Substitutions in a minibinder against a DUF2087 protein

A phenylalanine in a loop, just past a helix ending in tyrosine, isoleucine and another phenylalanine, marked this site on a DUF2087 domain-containing protein from Campylobacterales. All structures and outcomes below came from computation, and none was measured.

Target sequence: MHYQYLKNFISERVRKNDIFVPAMILFLIKNEGHGTIQEIARLLYIFDFRHDLEYYDTIVEKFAGVLLEEYNIVRREGRTYYLHTWPLNKNEIFAITKQCMEVSNGFFTNLHNPDEPLRKAS

Starting binder, 89 residues: MSKKSKFTKKEKKYIKKAFKDVEKELDKQIKEFFKDKNISEEELKELKEKIYKEAEKEVEKKEIDVSDPKELYNVVRKAVFIAFFLIFI

Folding the sequences together gives this model.
């Protein structure tokens, strides 16, 4: 149930040029189903280094986290997000990781494009 | 036609250059990611070496046009991010 629900969400709701939602999911499944806004923002900063770190705090708290809460993928307690779709076994984590990288493919094909994919996050 | 003979010596030079460009760009972000973690400089160096070696394996699996510098850079950068994520602390 957790695996299939998360798999369907990524397929149906994550846009092709989005790096932020799949990266947040990736952090959470690799960090035992939880992560602080700051931890997730630092990962986003690695994936998309076009802005300062504070910008990625905003992306997590006001955009990616809001979407994931709306679809019951996560819950938030204070500054920490917890996956509802947890636990996952090693094979499921591997499959979701591949899926997140696949849906993010459009972001990586546009890295040198001055038309920033980040605008769709706002 | 084997996987190892897929790229010529000239094409391998393009791939190596793309890796150097990606390394140069990501140094700051990787350092920031580990800023408040207890990791030594030697541990960070070893981690980065593992990331880039794993990324090289991933690039060798891809069907890419190594003569297109933009496509090559983007493929290399994605491979590095995948490797970083799989290995990250």
């Amino acid at each position: 149930m957790h695996y299939q629900y998360l798999k369907n969400f990524i397929s149906e709701r994550v846009r092709k040029n989005d790096i932020f939602v799949p990266a947040m999911i990736l952090f959470l499944i690799k960090n035992e189903g939880h992560g602080t806004i700051q931890e997730i923002a630092r990962l986003l900063y690695i994936f998309d280094f076009r802005h300062d770190l504070e910008y990625y705090d905003t992306i997590v708290e006001k955009f990616a986290g809001v979407l994931l809460e709306e679809y019951n993928i996560v819950r938030r307690e204070g500054r920490t997000y917890y996956l509802h779709t947890w636990p996952l076994n090693k094979n499921e984590i591997f499959a979701i990781t591949k899926q997140c990288m696949e849906v993010s493919n459009g972001f990586f094909t546009n890295l040198h494009n001055p038309d920033e994919p980040l605008r769709k996050a706002s | 036609m084997s996987k190892k003979s897929k790229f010529t010596k000239k094409e391998k030079k393009y791939i190596k250059k793309a890796f150097k460009d990606v390394e140069k760009e990501l140094d700051k972000q990787i350092k920031e990611f580990f800023k408040d973690k207890n990791i030594s400089e030697e541990e960070l160096k070893e981690l980065k070496e593992k990331i880039y070696k794993e990324a090289e394996k991933e690039v060798e699996k891809k069907e890419i046009d190594v003569s297109d510098p933009k496509e090559l850079y983007n493929v290399v950068r994605k491979a590095v991010f995948i490797a970083f994520f799989l290995i990250f602390i």

That loop residue was the target's F49. At the start, binder helix 1 lay against it and against target R42, L43, Y45 and I46, while helix 3 reached F47, M101, N105 and F108. Each variant was made from the best design so far, and all substituted positions are the binder's.

Variant 1. The substitutions were F to Q at position 33, Y to S at 73 and L to Q at 86. F33 had packed on target R42, L43 and I46, Y73 on H112, and L86 had grazed K30. Compared with the starting design, predicted binding was worse. No reliable pose emerged. Losing the ring over L43 and I46 may have mattered, but the three changes were not separated.

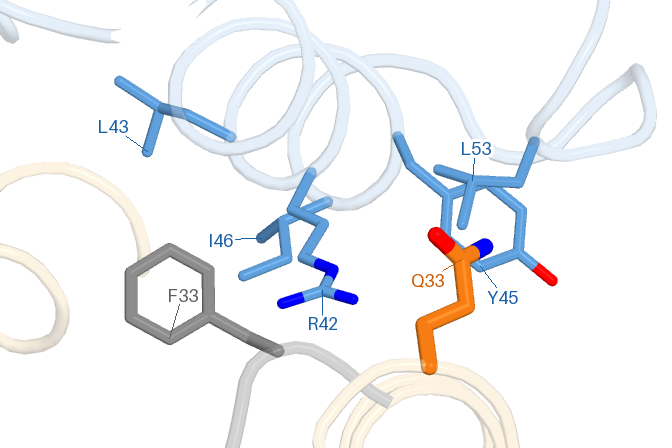
F to Q at 33, laid onto the earlier pose near target R42, L43 and I46, with the old side chain gray, the new one orange and target residues blue. Each close-up shows one of several predicted models, with close polar atoms joined by dashes; the text follows the consensus of the predictions, so the two can differ.

Variant 2. Y went to H at position 73, F to I at 81 and I to F at 82. The old residues had touched target H112, F47 with F108, and M101, respectively. Predicted outcome: about the same affinity. The pose shifted, and H73 had no steady contact. I81 kept both partners, while F82 reached target M101 and F108, so the added ring may have offset the lost one.

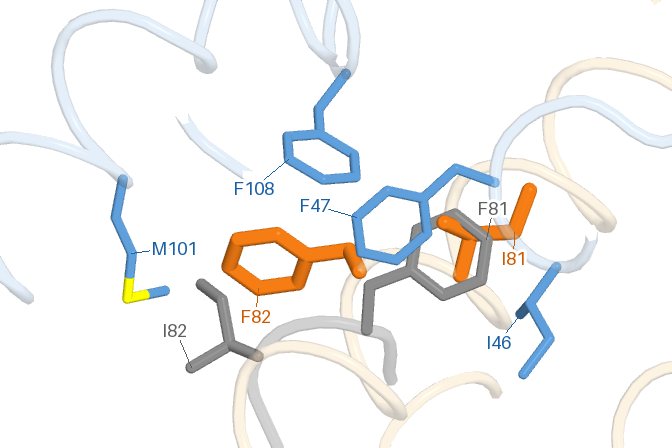
F to I at 81 and I to F at 82, with target F47, M101 and F108.

Variant 3. I went to N at position 30 and F to R at 84. I30 had brushed target I46, and F84 had packed against it. With these swapped in, the design was expected to bind more weakly. Its placement became uncertain. Both substitutions put polar groups beside a hydrocarbon side chain, a likely mismatch.

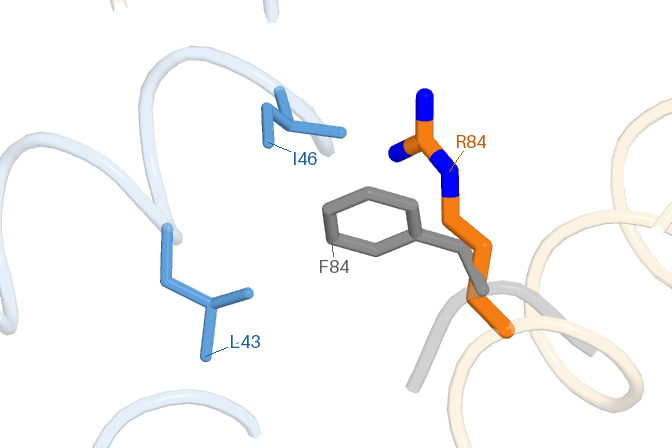
F to R at 84, laid onto the earlier pose near target L43 and I46.

Variant 4. K went to L at position 78, F to V at 81 and F to I at 85. K78 had hydrogen-bonded to target N105 and the M101 backbone and packed on F108. F81 had touched target F47 and F108, and F85 had touched L26, K30 and M101. Binding probably deteriorated. The model found no dependable pose, perhaps because two rings shrank just as the polar bonds were removed.

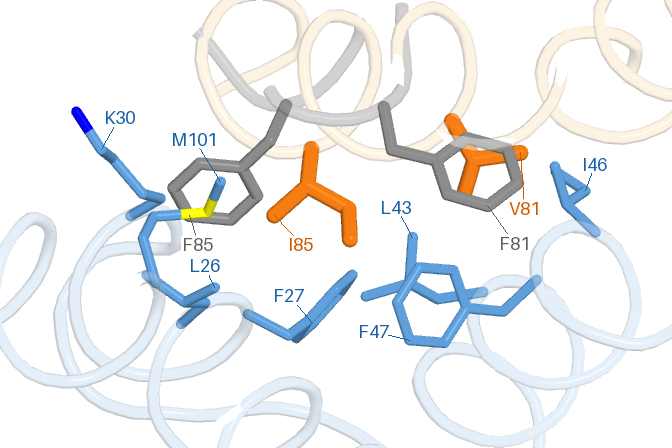
F to I at 85 and F to V at 81, with target L26, K30, F47 and M101.

Variant 5. K went to P at position 78, replacing the partner of target M101, N105 and F108. Against the starting design, modelled binding was judged worse. No clear pose remained. Proline lacks a backbone NH and probably disturbed helix 3, besides offering N105 no side-chain hydrogen bond.

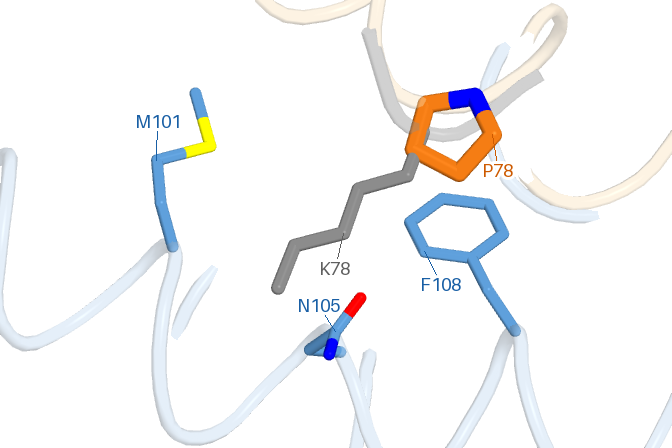
K to P at 78, with target M101, N105 and F108.

Variant 6. D went to Q at position 36 and K to Q at 78. D36 had formed a salt bridge with target R42, and K78 had contacted M101, N105 and F108. Predicted outcome: a gain of affinity, and both substitutions were carried forward. Q36 packed on target E39 and R42. Q78 lost the M101 bond but kept the N105 bond and F108 packing. Binder F84 gained target L43 and F47, and F85 also gained F47. The neutral amides may have let these rings settle closer, though neither could be credited alone.

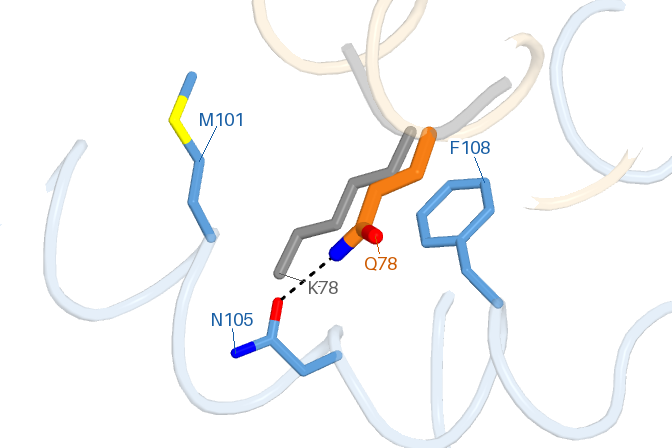
K to Q at 78, with target M101, N105 and F108.

Variant 7. K went to Q at position 17, E to R at 25 and Q to M at 78. K17 had no steady contact, E25 had packed on target F49, and Q78 had met N105 and F108. This swap left predicted binding much like that of variant 6. Q17 stayed off the target, R25 added a bond to the F49 backbone, and M78 packed on N105 and F108 without a hydrogen bond. Gain and loss may have cancelled.

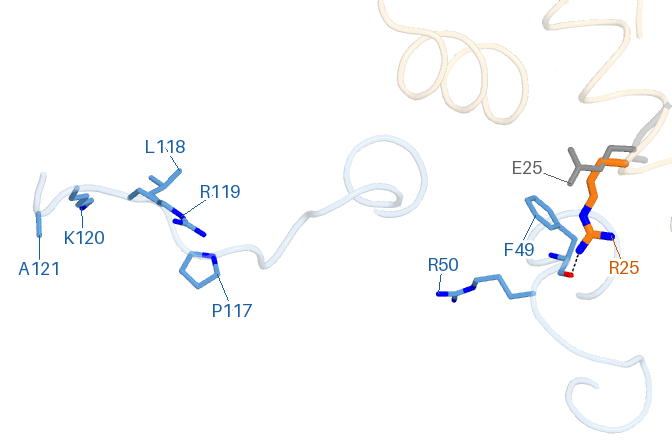
E to R at 25, with target F49 and R50.

Variant 8. F went to Y at position 81, where the ring had sat among target I19, L26, F47, M101 and F108. Binding probably improved, and this became the best design so far. Y81 kept all those contacts and added packing and a hydrogen bond with target S104. A serine at the edge of the hydrophobic pocket plausibly gave the hydroxyl a partner in this setting.

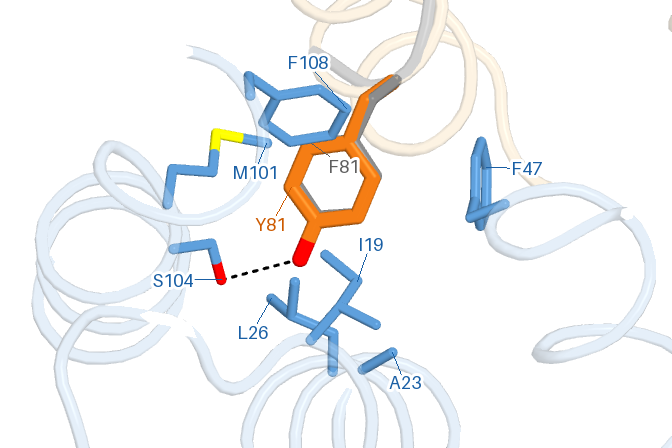
F to Y at 81, with target I19, L26, F47, M101, S104 and F108.

Variant 9. I went to E at position 30, Q to R at 36 and F to Y at 85. I30 had touched target I46, and Q36 had touched E39 and R42. F85 had packed on target L26, L43, F47 and M101, its backbone bonded to K30. Compared with variant 8, predicted binding was far worse. No pose could be trusted. A charge beside I46, an arginine near R42 and a hydroxyl among nonpolar residues were all possible causes.

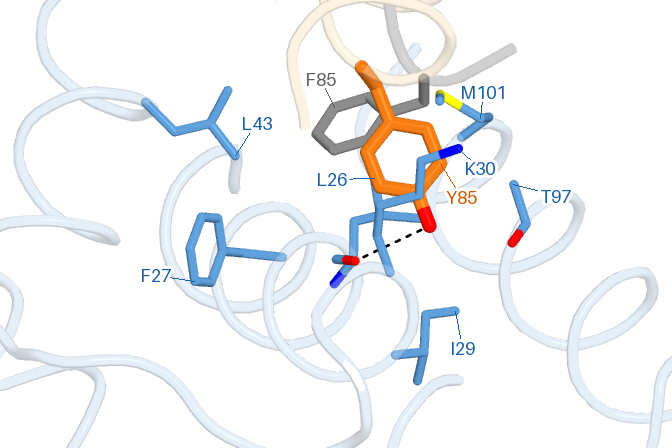
F to Y at 85, with target L26, K30, L43 and M101.

Variant 10. F went to E at position 85, replacing the ring against target L26, L43, F47 and M101. Predicted outcome: a large loss of affinity. E85 still touched L26 and M101, but lost L43, F47 and the backbone bond to K30. A carboxylate is costly to strip of water and probably filled this greasy patch poorly, even with a lysine nearby.

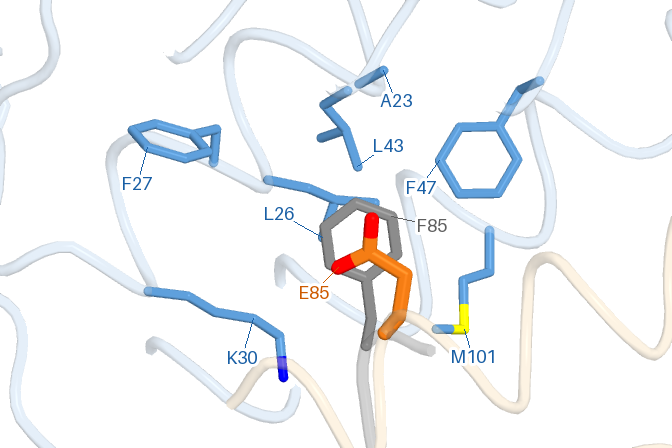
F to E at 85, with target L26, K30, L43, F47 and M101.

Variant 11. R went to K at position 77 and F to Y at 84. R77 had bonded to the target's F47 backbone and packed on F49, F108 and L111, while F84 had lain on L43, I46 and F47. With both swapped in, the design was expected to bind far more weakly. The pose was unresolved. Lysine lacks arginine's flat guanidinium group and tyrosine adds a polar tip, so either might have contributed.

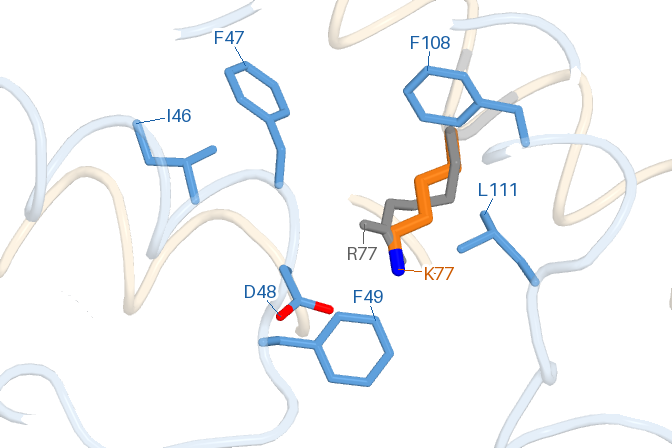
R to K at 77, laid onto the earlier pose near target F47, F49, F108 and L111.

Variant 12. F went to Y at position 84 alone, at the contact with target L43, I46 and F47. Binding probably deteriorated sharply. Again there was no reliable pose. The hydroxyl likely found neither room nor a partner on this nonpolar surface. It was enough to account for variant 11, leaving the effect of K77 unknown.

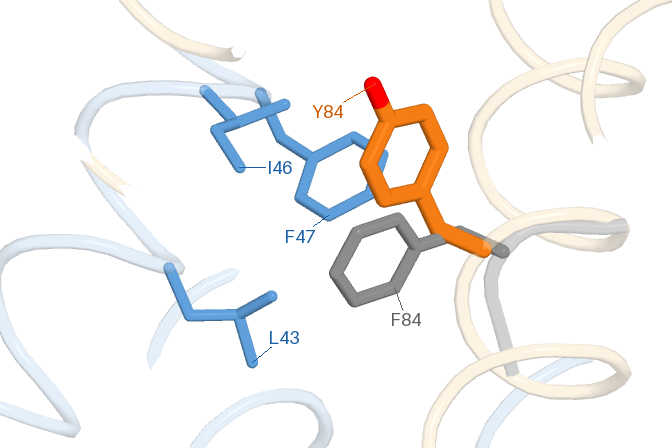
F to Y at 84, with target L43, I46 and F47.

Variant 13. E went to H at position 25, which had only skimmed target F49 and P114. Against variant 8, modelled binding was judged about equivalent. H25 packed on F49, P114 and D115 and hydrogen-bonded to D115. Elsewhere binder Y81 gained bonds to the target backbone, but I30 left target I46 and K37 lost a salt bridge to E39. These changes may have balanced out.

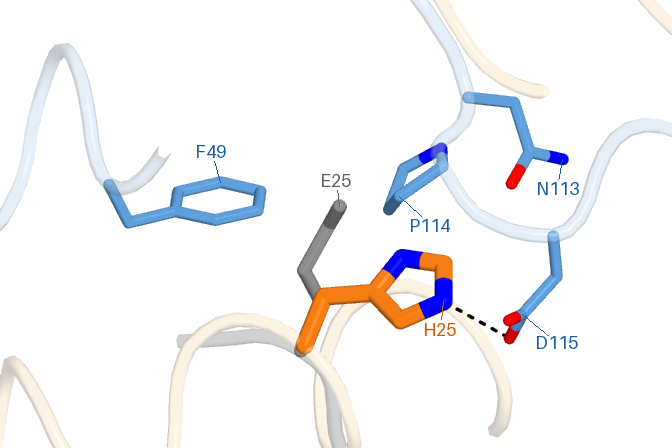
E to H at 25, with target F49, P114 and D115.

Variant 14. D went to Y at position 21, Y to N at 73 and F to W at 84. D21 had no steady contact, Y73 had packed on target L111 and P114, and F84 on L43, I46 and F47. Predicted outcome: a large loss of affinity. The binder had no well-defined placement. Crowding by tryptophan would fit the tyrosine result at 84, though the other substitutions could have contributed.

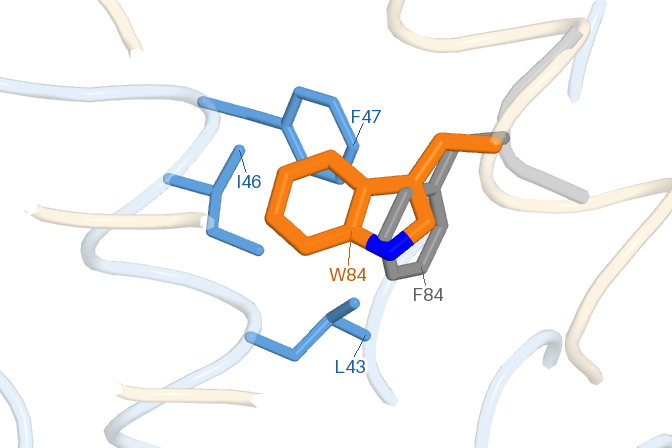
F to W at 84, laid onto the earlier pose near target L43, I46 and F47.

Variant 15. Y went to K at position 73, replacing the ring on target L111 and P114. The swap gave a design predicted to bind more weakly. K73 made no lasting contact, and binder R77 lost its bond to the target's F47 backbone. In this background, the ring may have helped steady that edge of the interface.

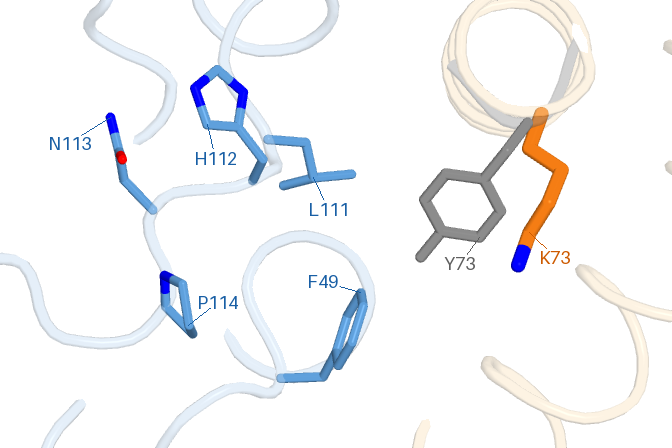
Y to K at 73, with target L111, H112 and P114.

Variant 16. Y went to K at position 73 and Y to F at 81. Y73 had touched target L111 and P114, and Y81 had filled the pocket around F47 and F108, bonding to S104. Binding probably stayed about level with variant 8. K73 again lacked contacts and the R77 bond was again lost. F81 gained target A23 but left M101 and S104. The contacts did not explain why K73 was better tolerated alongside F81.

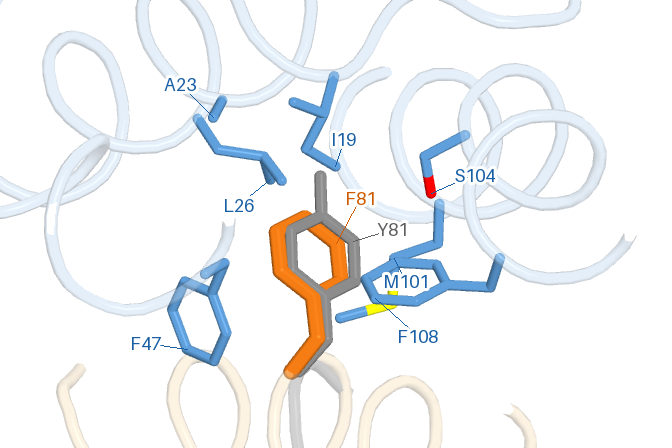
Y to F at 81, with target I19, A23, L26, F47 and F108.

Variant 17. L went to K at position 26, Q to R at 29 and Y to F at 81. Binder L26 had packed on target I46, Q29 on Y45 and I46, and Y81 had bonded to S104. Compared with variant 8, predicted binding was better, and all three were kept. K26 bonded to the target's I46 backbone. R29 bonded to the backbones of Y45 and F49 and packed on Y45, I46 and F49. F81 retained the pocket packing without the S104 bond, and R77 lost its F47 bond. The long basic side chains probably suited carbonyls exposed at the end of the target helix, but no substitution was isolated.

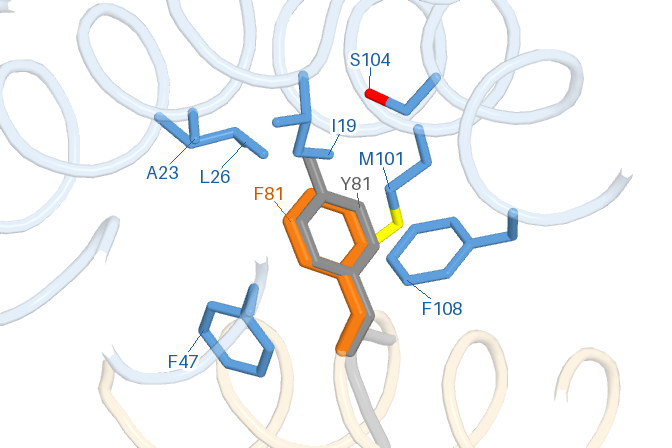
Y to F at 81, with target I19, L26, F47, M101, S104 and F108.

Variant 17 was the best design overall, with a confidently modelled interface and far better predicted binding than the start. It carried K26, R29, Q36 and Q78, with position 81 back at F.

Final binder: MSKKSKFTKKEKKYIKKAFKDVEKEKDKRIKEFFKQKNISEEELKELKEKIYKEAEKEVEKKEIDVSDPKELYNVVRQAVFIAFFLIFI

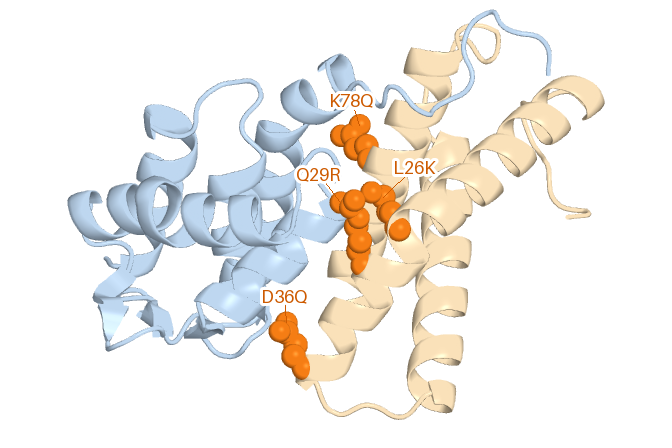
The final complex, with the target pale blue, the binder pale orange and side chains that differ from the start as orange spheres.

The predictions favored a hydrophobic core on binder helix 3: F84 on target L43, I46 and F47, F85 on L26 and L43, and F or Y at 81 in the pocket lined by I19, F47, M101 and F108. Binder F33 extended this packing over target L43 and I46.

Around that core they favored polar side chains, although the evidence came from combined substitutions. K26 and R29 donated hydrogen bonds to the target backbone around Y45, I46 and F49, Q78 met N105, and Q36 lay beside E39. Position 25 accepted R or H with little predicted change. The clearest things to avoid were tyrosine at 84, glutamate at 85 and proline at 78, along with lysine at 73 when 81 was tyrosine. Every variant that replaced F84 or F85 was predicted to bind worse.